Designing a nanobody against a bacterial multiubiquitin domain-containing protein

The starting design is a 121-residue nanobody that meets its target, a bacterial multiubiquitin domain-containing protein, mainly through its three binding loops, CDR1, CDR2 and CDR3. All structures and outcomes here are computed from predicted interfaces, and none is measured. Residues are numbered sequentially along each chain, without an antibody numbering scheme.

Target sequence: MPETETKESAEKRPHKFHIKIDRAEYTVTEKVMTGAELRHVPPMPIGADRDLFEVIPGKPDRLIGDTDGVEIHDGIRFFTAPRQINPGA

Starting design: QVQLVESGGGLVQAGGSLRLSCAASGYTDNILLMGWFRQAPGKEREGVAAMRISSGRTLYADSVKGRFTISRDKGKNTVYLQMDSLKPEDTATYYCAAYVDIDDSHASLHWGQGTQVTVSS

Predicted structure:
Amino acid sequence: MPETETKESAEKRPHKFHIKIDRAEYTVTEKVMTGAELRHVPPMPIGADRDLFEVIPGKPDRLIGDTDGVEIHDGIRFFTAPRQINPGA
Amino acid sequence: QVQLVESGGGLVQAGGSLRLSCAASGYTDNILLMGWFRQAPGKEREGVAAMRISSGRTLYADSVKGRFTISRDKGKNTVYLQMDSLKPEDTATYYCAAYVDIDDSHASLHWGQGTQVTVSS
Repeated sequence: MPETETKESAEKRPHKFHIKIDRAEYTVTEKVMTGAELRHVPPMPIGADRDLFEVIPGKPDRLIGDTDGVEIHDGIRFFTAPRQINPGA
Repeated sequence: QVQLVESGGGLVQAGGSLRLSCAASGYTDNILLMGWFRQAPGKEREGVAAMRISSGRTLYADSVKGRFTISRDKGKNTVYLQMDSLKPEDTATYYCAAYVDIDDSHASLHWGQGTQVTVSS
């Protein structure tokens, strides 16, 4: 079912991704989101006192900066941690 | 395919200013995010500034807030990075990046070739 680029006549299909941040599940519709955008997904935004990490299967967790883009897929998982617990270099 | 061409880099003294440009061409209606990244020798690439194209909302790394401003042309194909109050630690290759909508589940990340910014004291 090929779709050509149209603005109105071939309505874009709604795409909802289910993501986890800590223990909560959320629905988002952007296939790429920055760290800053992800911080505003919970009803109470994630504050600057916490770091945001992506869980990557088989790899170390990835620290997500505010301007880093993350490709969203269904089931992607994030967690937060207090910023001062693991001081970076 | 989207093509990104940066310009505006160069050598400048500390305290000075530069304005980088990133001209996008090709399939630009599907750009979701545009932004600037930088990489200094021996360091990891880091995000500097980004813009959500649908809203115009801007985002900045803490190290550049108040000094750098991302903006765009009303024509929507060019993004700028105004860099003021430059410091030697801002020395890096600056890359334009764009996330482009491919299909319902994926976006692709496109990079420019980079432009060198050197800040001397």

In CDR1, Leu32 rests against target Lys31, and Leu33 against target Val32 and Thr34. In CDR2, Arg52 forms salt bridges with target Glu30 and Glu37, while Leu59 covers target Thr34 and Ala36. In CDR3, Tyr99 lies on target Val32 and Gly69, and Asp101, Asp103 and Ala107 gather around target Lys31. Each candidate is made from, and compared with, the best so far, called the working design.

1. What happens with histidine in place of Arg52 in CDR2? The modelled interaction gets much weaker, with no reliable pose. Arginine pairs with target Glu30 and Glu37 and hydrogen-bonds to the backbone of target Val32. Histidine is shorter and mostly neutral, so it probably cannot span this acidic site.

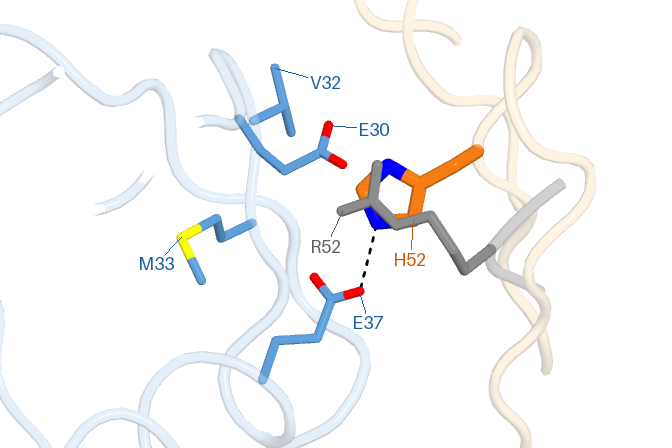
Histidine in place of Arg52 near target Glu30, Val32 and Glu37, with the old side chain gray, the new one orange and target residues blue. Each close-up shows one of several predicted models, with close polar atoms joined by dashes; the text counts only contacts that most of the models share.

2. How does the design fare with tyrosine in place of Asn30, histidine in place of Asp104 and glutamine in place of Ala107? Predicted binding is severely impaired, and the placement becomes uncertain. Asn30 has no steady contact, Asp104 grazes target His15, Phe17 and Lys31, and Ala107 rests on that lysine. All three grow, so crowding is possible, but no single edit can be blamed.

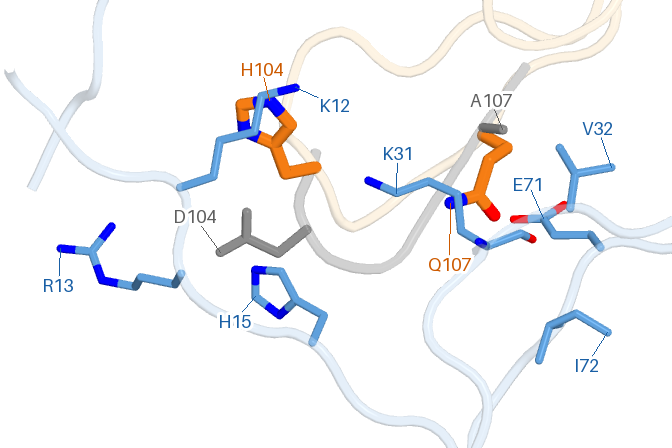
Histidine at 104 and glutamine at 107, overlaid on the earlier pose near target His15, Lys31 and Val32.

3. What does tryptophan in place of Asp101 in CDR3 do? It is predicted to impair binding greatly, leaving no dependable pose. A large ring replaces the salt bridge to target Lys31, so either lost charge or added bulk could be responsible.

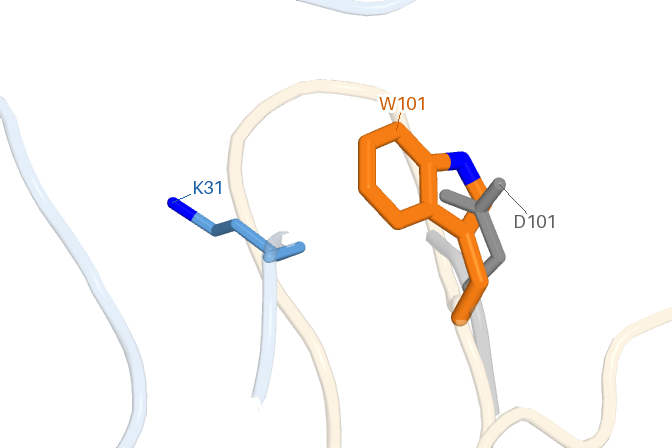
Tryptophan in place of Asp101, beside target Lys31.

4. What follows from phenylalanine in place of Leu32, asparagine in place of Leu33 and proline in place of Arg57? The modelled interaction weakens sharply, and the pose is unresolved. The leucines cover target Lys31, Val32 and Thr34, while Arg57 only brushes target His40. Polar asparagine may cover that surface poorly, though the ring or the rigid proline could also matter.

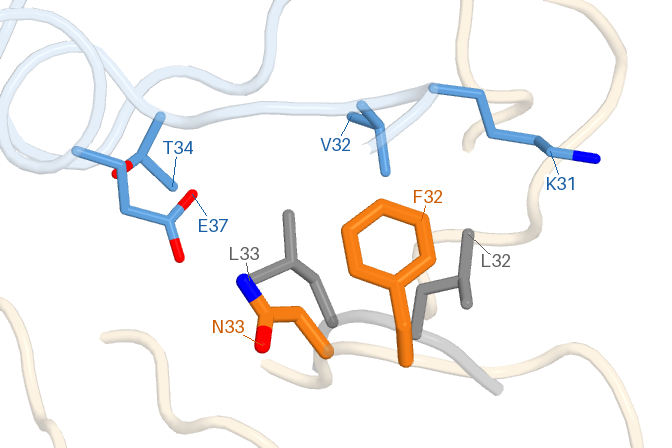
Phenylalanine at 32 and asparagine at 33, overlaid on the earlier pose near target Lys31, Val32 and Thr34.

5. What about tryptophan in place of Tyr99 in CDR3? The modelled interaction gets much stronger, and this becomes the working design. Tryptophan still lies on target Val32 and Gly69, but loses tyrosine's hydrogen bond to the Gly69 backbone. Leu32 also stops packing against target Lys31, and Arg52 against target Glu30, though its salt bridges remain. The broader ring plausibly covers this patch well enough to outweigh those losses.

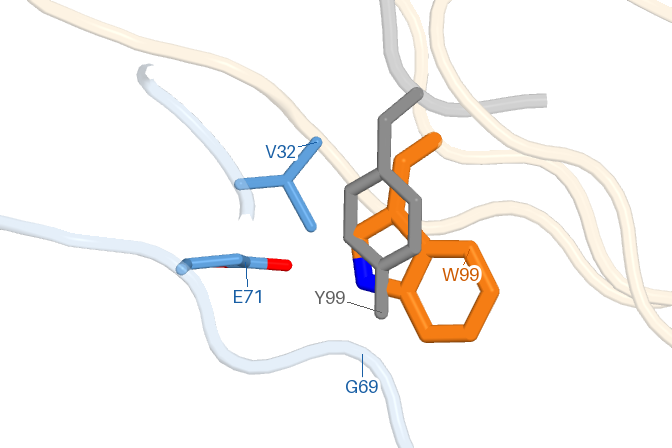
Tryptophan in place of Tyr99, with target Val32, Gly69 and Glu71.

6. How does CDR3 respond to serine in place of Asp103, threonine in place of His106 and threonine in place of Ser108? Together they are predicted to improve binding, and all are carried forward. Ser103 preserves a backbone hydrogen bond with target Lys31. Thr106 bonds to the backbone of target Ile72, where histidine only grazed Lys31, and Thr108 gives up a faint contact with target Glu71. Ala107 now nestles against target Lys31 and Val32, suggesting a better-seated loop, though the credit cannot be divided.

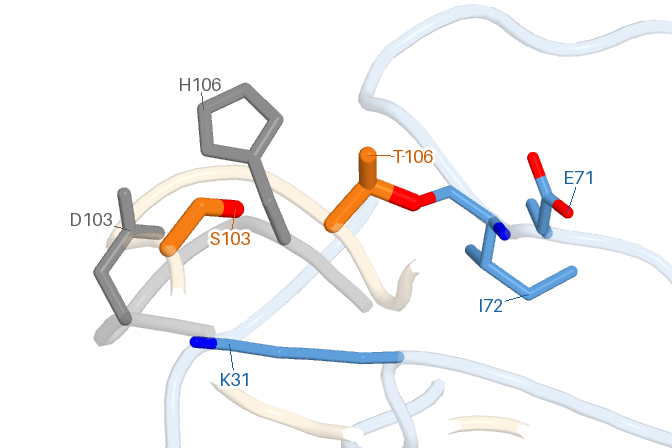
Threonine at 106 and serine at 103, with target Lys31, Glu71 and Ile72.

7. What comes of arginine in place of Ser103, leucine in place of Ser105 and glycine in place of Ala107? Predicted binding falls steeply, with no trustworthy pose. All three positions adjoin target Lys31. Arginine may repel it, leucine may intrude where serine only skimmed the surface, and glycine removes the methyl group resting on target Lys31 and Val32.

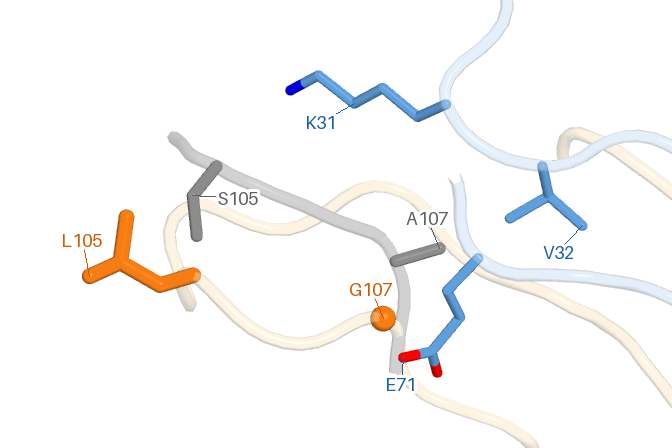
Glycine at 107 and leucine at 105, with target Lys31, Val32 and Glu71.

8. What is the effect of valine in place of Ile102 in CDR3? The modelled interaction gets weaker. Neither side chain steadily touches the target, so the effect is probably indirect, through loop shape. Thr106 loses its bond to target Ile72 and Ala107 leaves target Val32. Leu32 regains target Lys31 and Leu109 forms a backbone hydrogen bond with target Glu71, apparently without compensating.

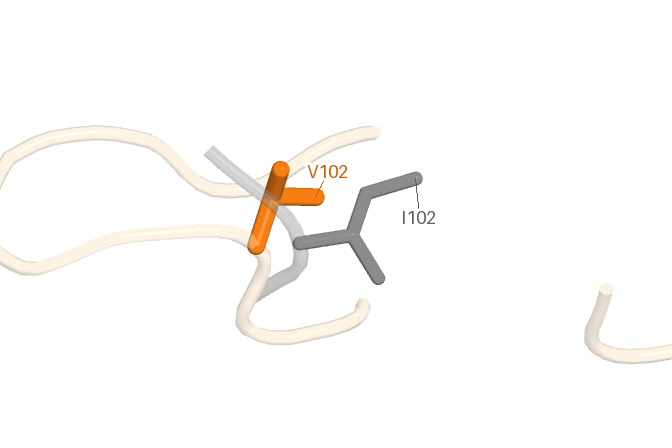
Valine in place of Ile102, with no target residue near enough to draw.

9. What happens with glutamine in place of Leu32, tyrosine in place of Asp101 and asparagine in place of Asp104? These edits are predicted to impair binding heavily, and the pose becomes unreliable. Leu32 rests on target Val32, Asp101 pairs with target Lys31, and Asp104 brushes target His15 and Lys31. A ring at 101 recalls candidate 3, but is not isolated here.

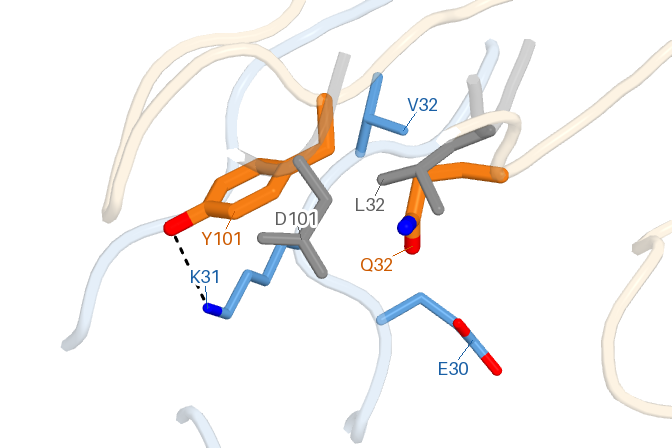
Tyrosine at 101 and glutamine at 32, with target Glu30, Lys31 and Val32.

10. How about valine in place of Met34, threonine in place of Ser55 and threonine in place of Ser105? Predicted binding is essentially unchanged, so the working design stays. Positions 34 and 55 make no steady contact before or after. Thr105, with its extra methyl group, settles against target His15 and Phe17. That gain may be offset as Phe37, Thr106 and Ala107 lose contacts with target Asp68, Ile72 and Val32, respectively.

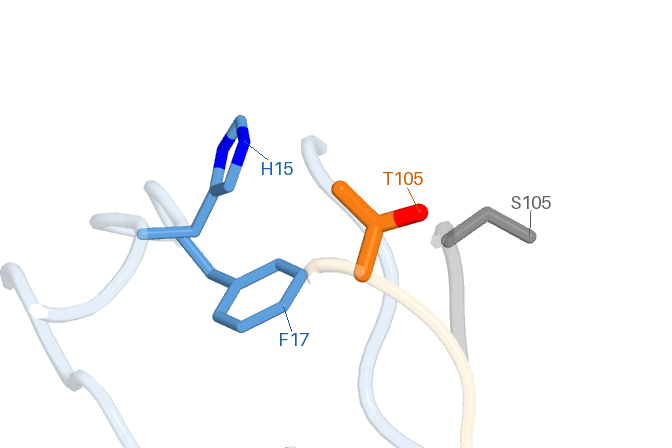
Threonine in place of Ser105, with target His15 and Phe17.

11. What results from tyrosine in place of Arg52, histidine in place of Asp101 and glutamine in place of Ala107? The modelled interaction is far weaker and has no settled pose. The edits remove the salt bridges to target Glu30, Glu37 and Lys31 and enlarge a residue touching that lysine. Candidate 1 suggests that losing the arginine could suffice.

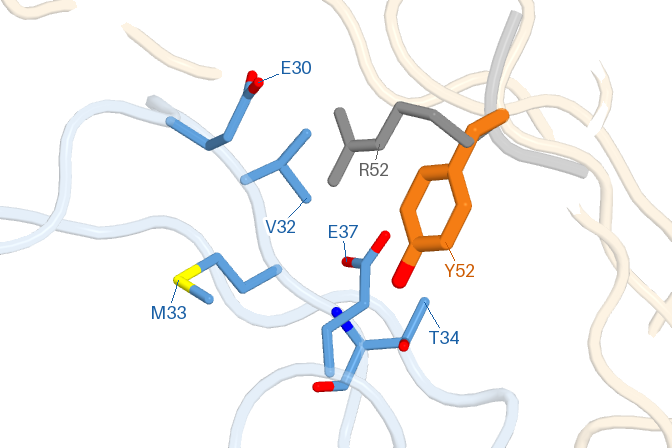
Tyrosine in place of Arg52, overlaid on the earlier pose near target Glu30, Val32 and Glu37.

12. What do valine in place of Met34, serine in place of Asp101 and threonine in place of Ser105 do? The modelled interaction gets stronger, and all three enter the working design. Ser101 hydrogen-bonds to target Lys31, replacing the salt bridge, Thr105 lies against target His15 and Phe17, and Val34 makes no steady contact. Leu32 regains target Lys31, while Thr106 releases target Ile72 and Ala107 leaves target Val32.

Comparison with candidate 10 points toward Ser101, although the two also differ at 55. The charge at 101 is evidently dispensable, making bulk the likelier problem in candidate 3.

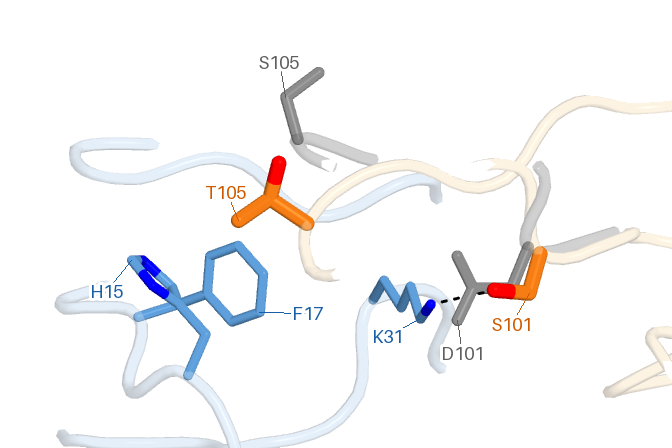
Threonine at 105 and serine at 101, with target His15, Phe17 and Lys31.

13. How does the design take tryptophan in place of Leu59, lysine in place of Trp99 and histidine in place of Ala107? Predicted binding suffers greatly, and no clear pose emerges. Lysine removes the broad ring covering target Val32, Gly69 and Glu71, a plausible cause. The other edits add bulk against target Thr34, Ala36 and Lys31 and may contribute.

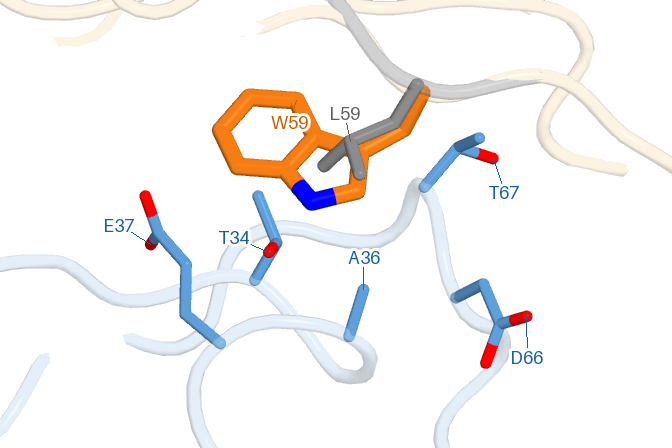
Tryptophan in place of Leu59, overlaid on the earlier pose near target Thr34, Ala36 and Glu37.

14. What follows from aspartate in place of Arg52, serine in place of Thr105 and aspartate in place of Ala107? The modelled interaction gets much weaker, with the placement in doubt. Asp52 would face target Glu30 and Glu37 with a like charge, probably repelling them. Serine also lacks the methyl group that suits target His15 and Phe17, and a charged group replaces alanine beside target Lys31.

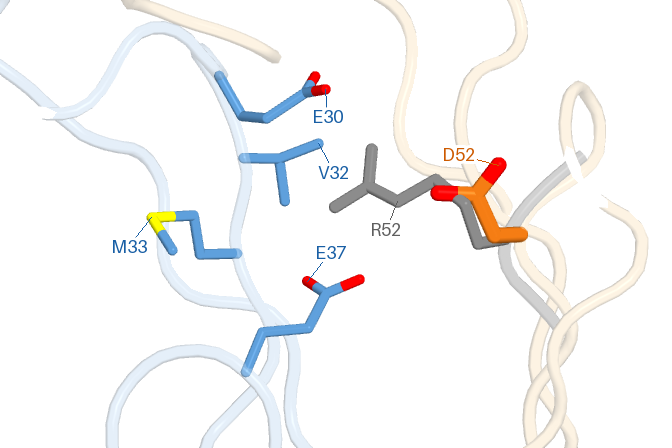
Aspartate in place of Arg52, overlaid on the earlier pose near target Glu30, Val32 and Glu37.

15. What about aspartate in place of Arg52, arginine in place of Leu59 and valine in place of Thr106? The combination is predicted to impair binding severely, without a credible pose. Thr106 now only grazes target Lys31, so the CDR2 edits are likelier causes. An arginine at 59, where leucine covers target Thr34 and Ala36, does not rescue the charge reversal at 52.

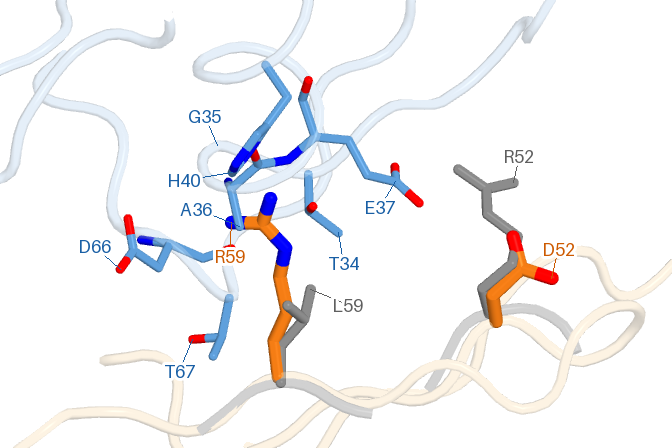
Arginine at 59 and aspartate at 52, overlaid on the earlier pose near target Thr34, Ala36 and Glu37.

16. What happens with aspartate in place of Leu32, phenylalanine in place of Leu59 and glutamate in place of Asp104? The modelled interaction holds about level, and the edits are not kept. Asp32 only skims target Lys31 and Val32, which leucine covered, while Phe59 extends from target Thr34 and Ala36 to Glu37. Glu104 remains peripheral. Elsewhere, Ser101 gains packing against target Lys31, Ala107 loses it, and Asp62 nears the like-charged target Asp66. Gains and losses may cancel.

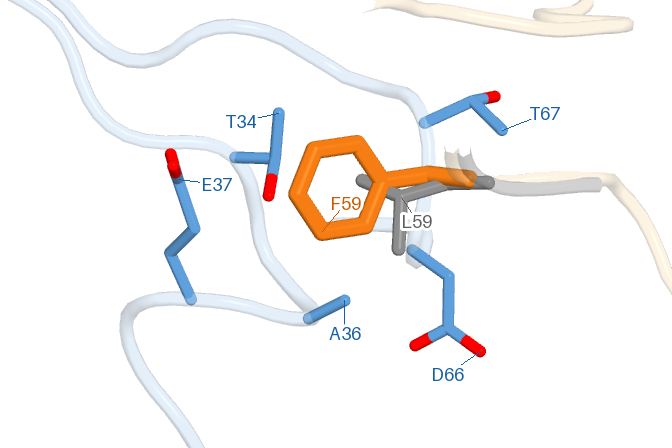
Phenylalanine in place of Leu59, with target Thr34, Ala36 and Glu37.

17. What comes of asparagine in place of Arg52, tyrosine in place of Ser103 and glutamate in place of Ala107? Predicted binding drops sharply, and the pose cannot be established. Short, neutral asparagine cannot form salt bridges with target Glu30 and Glu37, consistent with the other edits at 52. Two larger side chains beside target Lys31 may add to the loss.

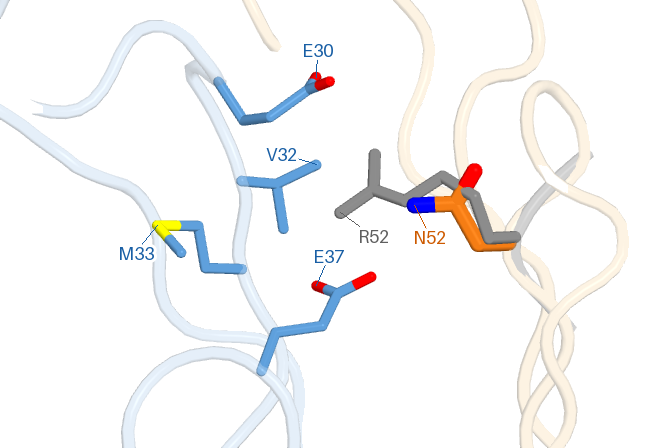
Asparagine in place of Arg52, overlaid on the earlier pose near target Glu30, Val32 and Glu37.

18. What is the effect of serine in place of Leu59, tryptophan in place of Ala107 and histidine in place of Thr108? The modelled interaction gets weaker. Ser59 trades coverage of target Thr34 and Ala36 for a hydrogen bond to Thr34, and His108 loses a faint touch on target Glu71. Trp107 bonds to the backbone of target Lys31 and lies across Lys31, Val32 and Glu71, so a large residue can fit there. However, Phe37, Ala50 and Trp99 lose their packing against target Asp68, Thr67 and Glu71, respectively, which may outweigh the new contacts, including a salt bridge from Asp62 to target Arg83.

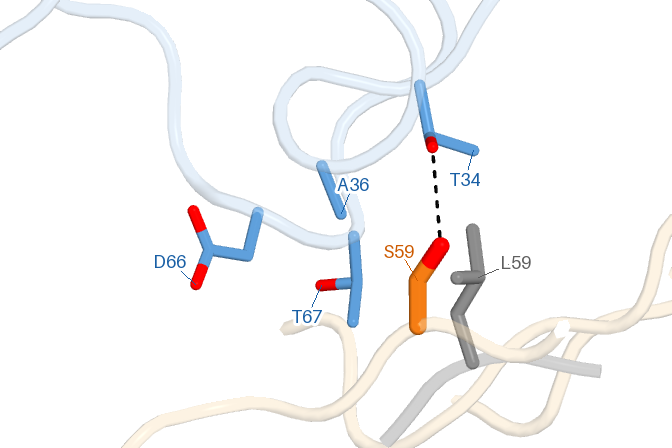
Serine in place of Leu59, with target Thr34, Ala36, Asp66 and Thr67.

The best design overall is candidate 12, which carries Val34, Trp99, Ser101, Ser103, Thr105, Thr106 and Thr108. It has a confidently modelled interface and is predicted to bind much more strongly than the starting design.

Final design: QVQLVESGGGLVQAGGSLRLSCAASGYTDNILLVGWFRQAPGKEREGVAAMRISSGRTLYADSVKGRFTISRDKGKNTVYLQMDSLKPEDTATYYCAAWVSISDTTATLHWGQGTQVTVSS

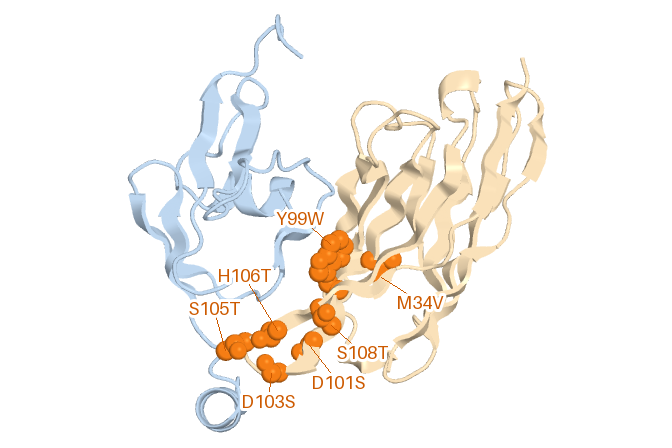
The whole final complex, with the target pale blue, the binder pale orange and side chains that differ from the start as orange spheres.

Against this target, the predictions most clearly favor two anchors: arginine at binder position 52, bridging target Glu30 and Glu37, and tryptophan at 99, covering target Val32, Gly69 and Glu71. Around target Lys31, they favor small polar residues at 101 and 103, with alanine retained at 107. Threonine at 105 fits against target His15 and Phe17, though its benefit is not isolated.

Nonpolar side chains at 33 and 59 appear to suit the surface around target Thr34, supported by Leu32 beside target Lys31 and Val32, and by Phe37 and Ala50 on target Asp68 and Thr67. The predictions argue against replacing Arg52, putting an aromatic ring at 101, or trimming Ile102, which seems to support the loop without steadily touching the target.